# Binder substitutions against a bacterial DUF5069 domain-containing protein

The target is a bacterial DUF5069 domain-containing protein, or possibly one domain of it: MSMKNKGKDLTKEAPRSPHEKIGGFVIIARAIDKCRAELWGKAGEYRFDCPLDNYLFSFKGLKGADVKKFVETGASDGEIVEWVKKNGMPKTEAEIAEWSKTIAVNNYSSEPDSKSWLEGENRRLGLQKDGTLFDMLDADDATCFKGGSNVCL

The starting minibinder is: MFIPYSKLSEREKRLRLLEMAKEVYRRMEEELKKDPDAKEKLKEIFEEAFKRYLGDVKVDVDKAFEAFYKTYKSSSYSFFAPRFLRRKLEKVIN

Predicted starting complex, target first:
Amino acid sequence: MSMKNKGKDLTKEAPRSPHEKIGGFVIIARAIDKCRAELWGKAGEYRFDCPLDNYLFSFKGLKGADVKKFVETGASDGEIVEWVKKNGMPKTEAEIAEWSKTIAVNNYSSEPDSKSWLEGENRRLGLQKDGTLFDMLDADDATCFKGGSNVCL
Amino acid sequence: MFIPYSKLSEREKRLRLLEMAKEVYRRMEEELKKDPDAKEKLKEIFEEAFKRYLGDVKVDVDKAFEAFYKTYKSSSYSFFAPRFLRRKLEKVIN
């Protein structure tokens, strides 16, 4: 099945950082990379529509399946972001900025089980115990492609 | 049709565990939507996948499931992506 808008081969390189913003949204650049990779059959050990992506989808009142259908049309990053802005629950630029700021610093301080999991991953990666989810994902991505292979350690 | 797990290269072992992780995650998520307390059905899913993907691996499958289940149920993000679940499966079979 040909895809009009091929993305990154996530068996060989990491998706964009969850910190990267498009249209004021964190997460979305990463989600787009993972979505294209799934459609292209190159997602490796990454997953679209995961809990991270669903922070964005819940904020906008969207379903990951509908986002995937739109990405499948071959839409550009900009077109996908505009579609996300126009669909679901309306959000102002200020609301998007505040959401992005809040989610980017999340370390699960009020969610004991998720906090324990993140602390374990931070320890494995040599990060501070109370470090953020986003920073853990960046560090984890860096470990997944040492030596240019698709082996996540 | 599967080559026994023990005869796979290290890369092939990771791929086998990745495919198991994807199947287990999908199926368990479907069952938990129906019944948040569906531990016995989750155990069945785990055992079926273990037989299919890891049939030659000699571990106590009940103990492996219990270790897996504790992590899976302790966090809404325990199995955030296949790579995290694959690492957990790797730990429970070693």
């Amino acid at each position: 099945m040909s895809m009009k808008n091929k993305g990154k081969d996530l068996t060989k390189e990491a998706p964009r950082s969850p910190h990267e913003k498009i249209g004021g949204f964190v997460i979305i650049a990463r989600a787009i990379d993972k979505c294209r990779a799934e459609l292209w059959g190159k997602a490796g050990e990454y997953r679209f529509d995961c809990p991270l992506d669903n922070y964005l989808f819940s904020f906008k009142g969207l379903k990951g399946a509908d986002v995937k259908k739109f990405v499948e049309t071959g839409a550009s990053d900009g077109e996908i972001v505009e579609w996300v802005k126009k669909n679901g629950m309306p959000k102002t630029e200020a609301e998007i900025a505040e959401w992005s700021k809040t989610i980017a610093v999340n370390n699960y301080s009020s969610e004991p089980d998720s906090k324990s999991w993140l602390e374990g991953e931070n320890r494995r990666l040599g990060l501070q115990k109370d470090g953020t989810l986003f920073d853990m994902l960046d560090a984890d991505d860096a470990t997944c492609f040492k030596g240019g292979s698709n082996v996540c350690l | 049709m599967f080559i026994p797990y023990s005869k796979l290269s290290e890369r092939e072992k990771r791929l086998r565990l990745l495919e198991m992780a994807k199947e287990v995650y999908r199926r368990m998520e479907e069952e938990l939507k129906k019944d948040p307390d569906a531990k016995e059905k989750l155990k069945e899913i785990f055992e079926e996948a273990f037989k299919r993907y890891l049939g030659d691996v000699k571990v106590d499958v009940d103990k492996a499931f219990e270790a897996f289940y504790k992590t899976y149920k302790s966090s809404s993000y325990s199995f955030f992506a296949p790579r995290f679940l694959r690492r957990k499966l790797e730990k429970v079979i070693n």

All structures and binding effects described here are computed predictions, not experimental measurements.

## Helix 4 and the loop before it

What happens when the starting design, the first parent, receives R83G in helix 4?

Result: The mutant is predicted to bind much more weakly. Binder R83 forms a salt bridge with target D140 and lies against target E45, Y46 and C152. Glycine has no side chain to do either job, which probably explains the loss, although the mutant cannot be placed reliably on the target.

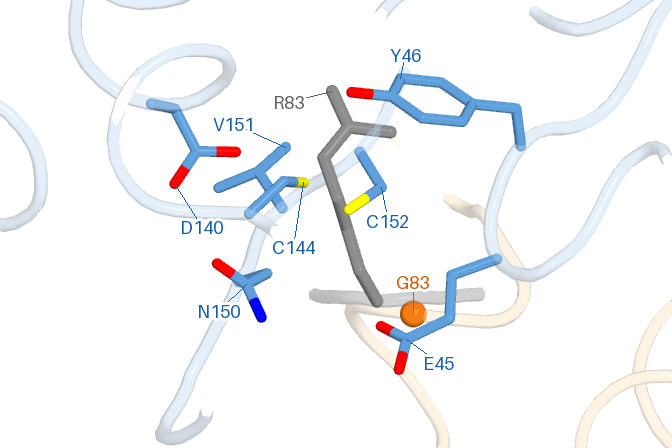
R83G near target E45, Y46, D140 and C152, with the old side chain gray, the new one orange and target residues blue. Only one of the repeated predictions is pictured each time, with dashes for its possible hydrogen bonds; a bond that most other predictions lack is treated as absent in the text.

How does the binder respond to S78L/F84S/R87W, spanning the loop and helix 4?

Result: It is predicted to bind much more weakly, and no dependable bound structure emerges. In the parent, S78 only grazes target W117, F84 nestles among target W117, E121, M136, L137 and D140, and R87 pairs with that aspartate. Giving up both an aromatic anchor and a salt bridge is plausibly costly, but the three effects cannot be separated.

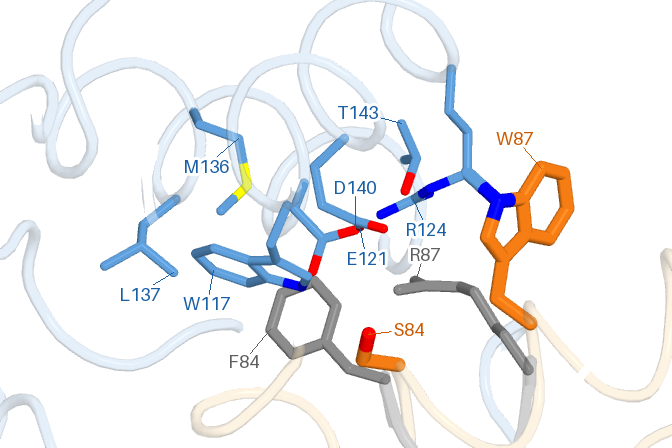
F84S and R87W beside target W117, R124, M136 and D140.

What does S74G/F79D do, in helix 3 and the following loop?

Result: This mutant is predicted to bind more tightly and becomes the parent. Binder F79 has no lasting contact, whereas D79 forms salt bridges with target R30 and K34 and a backbone hydrogen bond with target R47. Binder position 74 trades contact with target D113 for a backbone hydrogen bond to target S114. An acid facing a basic patch is an appealing explanation, though either substitution may contribute.

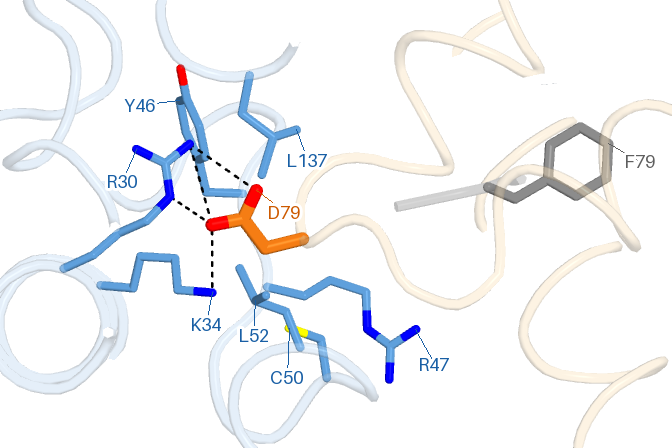
F79D near target R30, K34, R47 and L52, with the old binder overlaid on the new pose.

## Polar contacts of helices 1 and 4

What is the effect of Y25Q/E29D in helix 1?

Result: Predicted binding is about the same, so the parent stays. Binder Q25 still leans against target R47, though without the tyrosine's hydrogen bond, and the shorter D29 preserves the salt bridge to that arginine. Keeping the charge pair may be why the changes are tolerated.

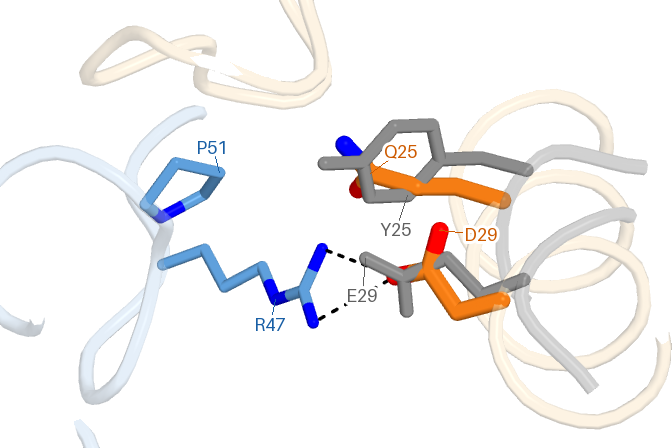
Y25Q and E29D with target R47 and P51.

How does R87V, in helix 4, compare with the parent?

Result: It is predicted to bind much more weakly. Binder R87 pairs with target D140 while sitting near the like-charged target R124, and the short, nonpolar valine engages neither. Binder R83 also loses its bonds to target Y46 and D141. This polar network seems to be worth more than any relief from repulsion.

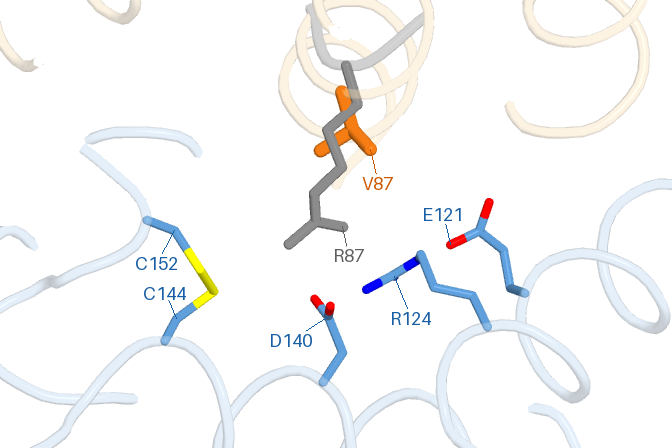
R87V near target E121, R124 and D140.

What if helix 4 carries R83Y?

Result: The mutant is predicted to bind much more weakly. The parent's R83 forms salt bridges with target E45, D140 and D141 and a hydrogen bond with target Y46. The mutant docks differently, with Y83 against target P51, W117, V151 and L153. Taken with R83G, this suggests that the acidic site needs a positive charge, which bulk cannot replace.

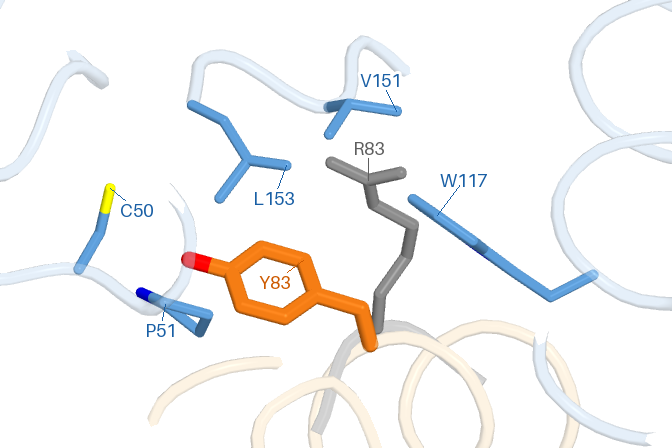
R83Y with target P51, W117, V151 and L153, the old binder superimposed on the new pose.

## The loop and the helices around it

What follows from A21V/E29D/S76Y, in helix 1 and the loop?

Result: The combination is predicted to bind more tightly and is carried forward. Binder S76 only brushes target P51, while Y76 rests against it, as aromatic rings often do with proline. The loop also gains backbone hydrogen bonds to target L52, Y55 and Y108. Binder V21 makes no stable contact and D29 keeps the bridge to target R47, so the visible gains lie in the loop, but no substitution is tested alone.

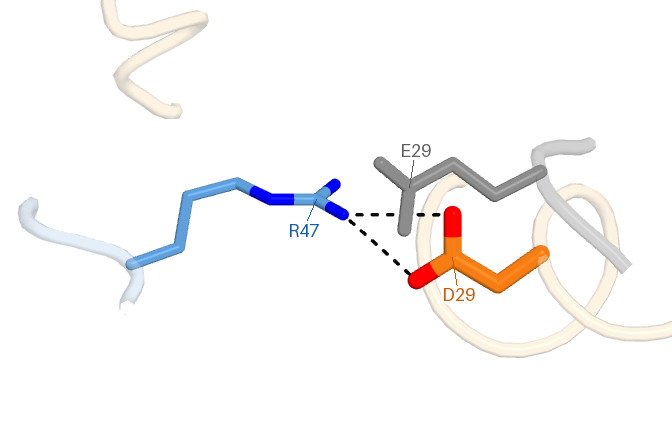
E29D beside target R47, with the old binder overlaid on the new pose.

How does this parent take R11Q/K22L/A81S, in helices 1 and 4?

Result: The mutant is predicted to bind more weakly. Binder K22 donates a hydrogen bond to the backbone of target G44, which a leucine side chain cannot do. Binder positions 11 and 81 have little contact before or after. Several loop hydrogen bonds also disappear, so the cost may extend beyond the lysine.

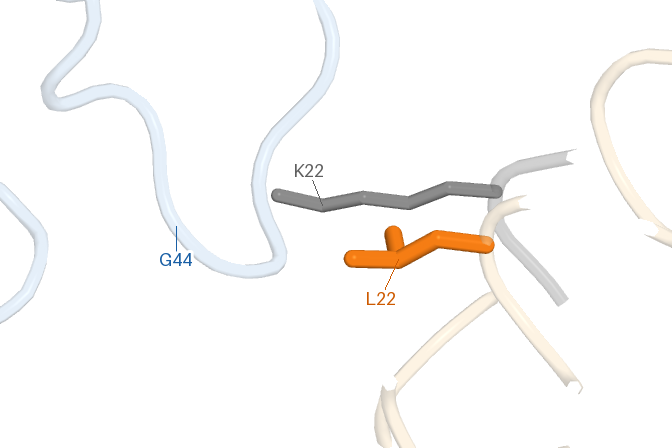
K22L next to target G44.

What does reversing a charge in helix 4 with R86E do?

Result: The binder is predicted to bind more weakly. Its R86 forms a salt bridge with target E45, hydrogen-bonds to the backbone of target C152 and touches target L153. Glutamate keeps none of these contacts, probably in part because target E45 repels it.

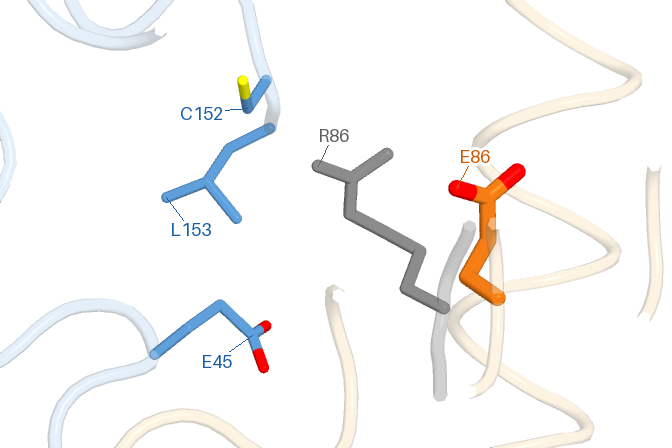
R86E with target E45, C152 and L153.

What about K22N/K73R/S78Y, spread over helix 1, helix 3 and the loop?

Result: This mutant is predicted to bind much more weakly. Binder N22 loses the hydrogen bond to target G44, and R73, though still positive, loses the salt bridge to target D113. Binder Y78 meets target Y108, W117, L133 and M136 but lacks the backbone hydrogen bonds that S78 makes to target L52 and Y108. The added nonpolar contact apparently cannot offset the combined polar losses.

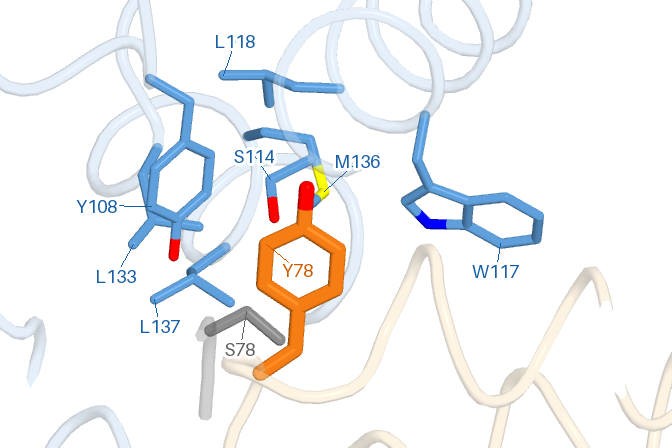
S78Y among target Y108, W117, L133 and M136.

What happens when D79Y puts an aromatic ring back at this loop position?

Result: The mutant is predicted to bind much more weakly. The parent's D79 pairs with target R30 and touches target L52 and L137. Tyrosine instead lies by target Y108, S114 and W117, and binder K73 and Y76 lose their contacts with target D113 and P51. This single substitution supports the idea that the aspartate holds the loop at the basic patch.

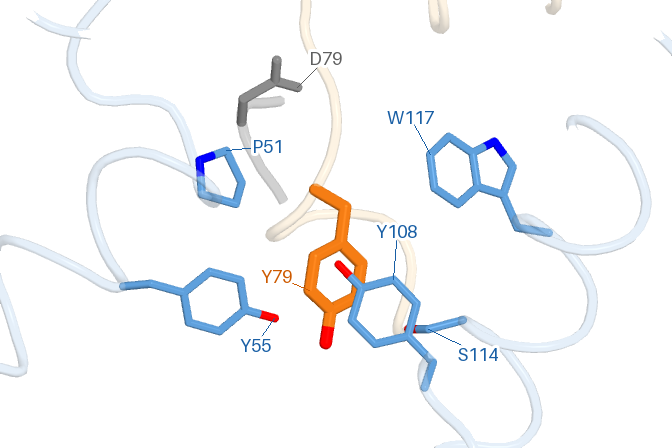
D79Y near target Y108, S114 and W117, with the old binder laid over the new pose.

How does the loop mutant Y77R/D79P fare?

Result: It is predicted to bind more weakly. Binder Y77 makes backbone hydrogen bonds to target Y55 and Y108, whereas R77 only skims that surface. Binder P79 finds nonpolar contacts with target L52, Y55, Y108 and L133 but cannot pair with target R30. Both polar losses may matter.

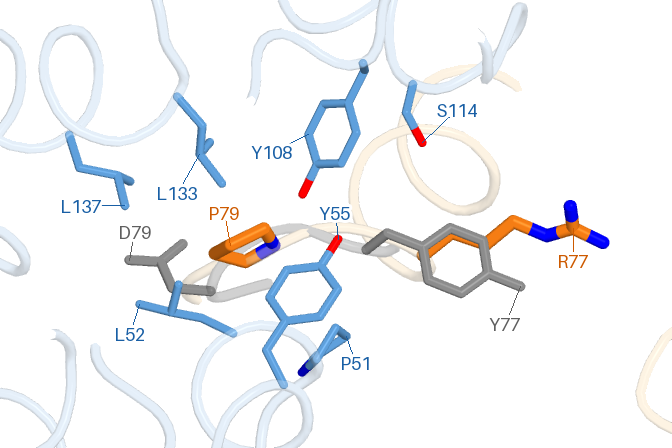
Y77R and D79P with target L52, Y55, Y108 and L133.

## Helices 3 and 4 near target W117 and D140

What comes of T71I/P82Y/R87Y, in helices 3 and 4?

Result: The mutant is predicted to bind more weakly. Binder position 71 loses a marginal contact with target W117, and Y82 gains a backbone hydrogen bond to target E45. Binder Y87 lies along target R124 and replaces the salt bridge to target D140 with a hydrogen bond. A preference for positive charge at 87 would fit R87V too, though the other substitutions cloud the comparison.

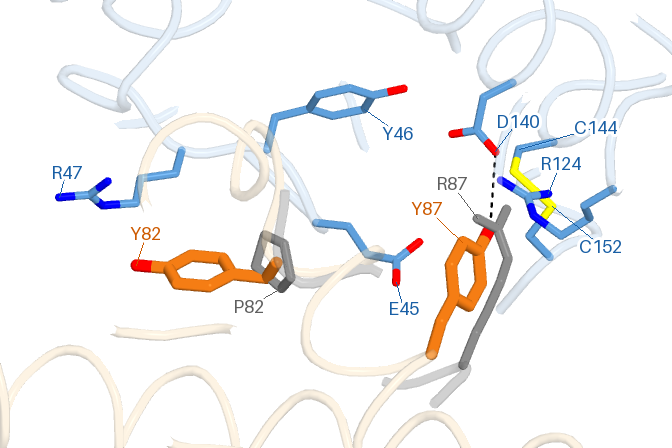
P82Y and R87Y near target E45, R47, R124 and D140.

What does adding a hydroxyl group with F84Y do in helix 4?

Result: The binder is predicted to bind much more weakly. Its Y84 remains against target W117, E121 and M136 and gains a hydrogen bond to target D140, but loses contact with target L137. The loop also sheds backbone hydrogen bonds to target L52, Y55 and Y108. Accommodating a hydroxyl in this largely nonpolar site may disturb more than the new bond repays.

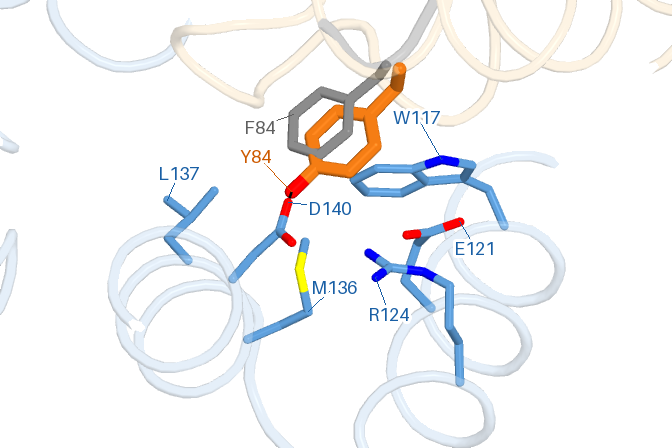
F84Y among target W117, M136, L137 and D140.

What if G55P/G74A replaces glycines in an earlier loop and in helix 3?

Result: This pair is predicted to bind more weakly. Binder position 55 has no stable target contact either way. Binder A74 keeps the backbone hydrogen bond to target S114 and adds contact with target W117, but neighbouring binder K73 loses its salt bridge to target D113. The methyl group may nudge the helix, or the proline may act indirectly through the fold.

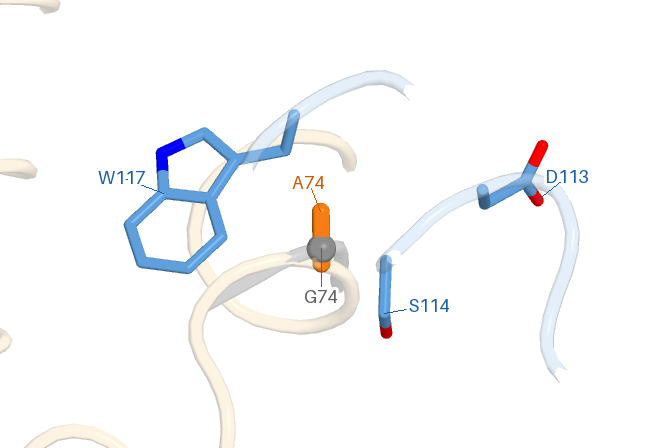
G74A beside target D113, S114 and W117.

## The loop and helix 1 near target Y46 and R47

How does D29W/Y76L/Y77I, in helix 1 and the loop, affect binding?

Result: The mutant is predicted to bind much more weakly. Binder W29 forfeits the salt bridge to target R47, and L76 scarcely reaches target P51. Binder I77 contacts target Y108, S114, W117 and L133, but the loop's backbone hydrogen bonds to target L52, Y55 and Y108 vanish. Any of these losses could contribute.

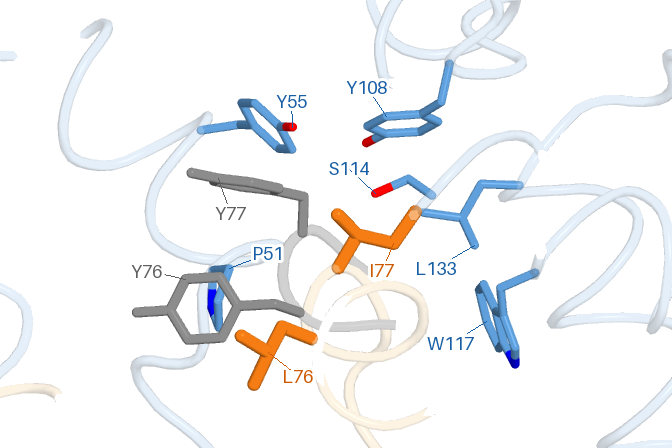
Y76L and Y77I with target P51, Y55, Y108 and W117.

What does the loop substitution F80S do?

Result: It is predicted to make the binder bind more tightly, and this mutant becomes the parent. Binder F80 lies against target R47 and P51, while S80 sits by target Y46. The loop exchanges its backbone hydrogen bonds to target L52, Y55 and Y108 for new ones from binder Y76 and S78 to target R47. The smaller side chain may let the loop settle more comfortably.

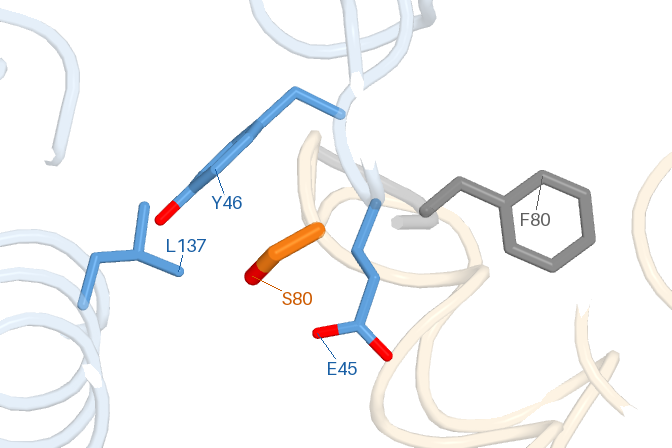
F80S near target E45, Y46 and L137, with the old binder overlaid on the new pose.

What happens with Y25F/S80K, in helix 1 and the loop?

Result: The mutant is predicted to bind more weakly. Binder F25 touches target R47 as the tyrosine does. Binder K80 gains salt bridges to target D140 and D141 but approaches the positive target R30, and binder Y76 and S78 lose their hydrogen bonds to target R47. This again fits a preference for a small residue at 80, although Y25F may share the cost.

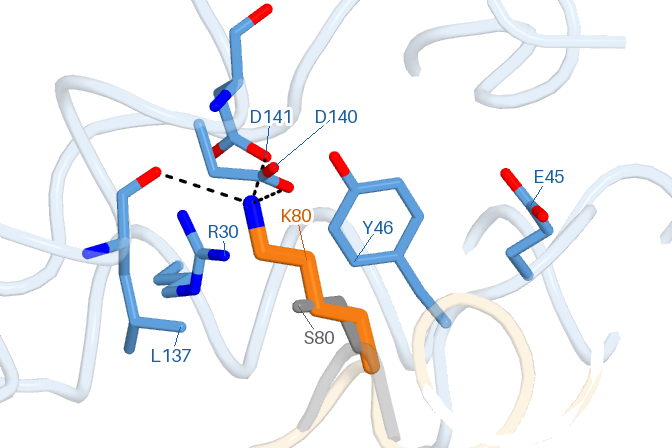
S80K among target R30, Y46, L137, D140 and D141.

## The whole interface

The best design carries A21V/E29D/S74G/S76Y/F79D/F80S and is predicted to bind much more tightly than the start, with a confidently modelled interface. Its sequence is: MFIPYSKLSEREKRLRLLEMVKEVYRRMDEELKKDPDAKEKLKEIFEEAFKRYLGDVKVDVDKAFEAFYKTYKGSYYSDSAPRFLRRKLEKVIN

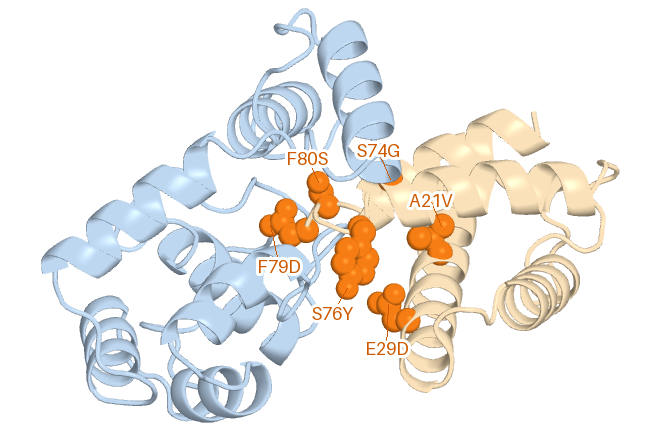
The final complex, with the target pale blue, the binder pale orange and side chains that differ from the start as orange spheres.

On binder helix 4, the predictions favor arginines around a nonpolar aromatic ring. R83 engages target E45, D140 and D141, R86 pairs with target E45, and R87 with target D140. Binder F84 fits against target W117 and M136, where even tyrosine is disfavored.

In the binder's loop, they favor aspartate at 79 facing target R30 and K34, and a small residue such as serine at 80. With less direct support, they also favor tyrosines at 76 and 77 near target P51, serine at 78, and glycine at 74 in helix 3. Elsewhere, the best design keeps lysines at 22 and 73 for target G44 and D113, and an acid at 29 for target R47.

The predictions argue against removing or reversing the paired charges and against bulky side chains at binder positions 78 to 80. An added contact is not enough by itself: several mutants gain one, lose hydrogen bonds along the loop backbone, and are predicted to bind more weakly.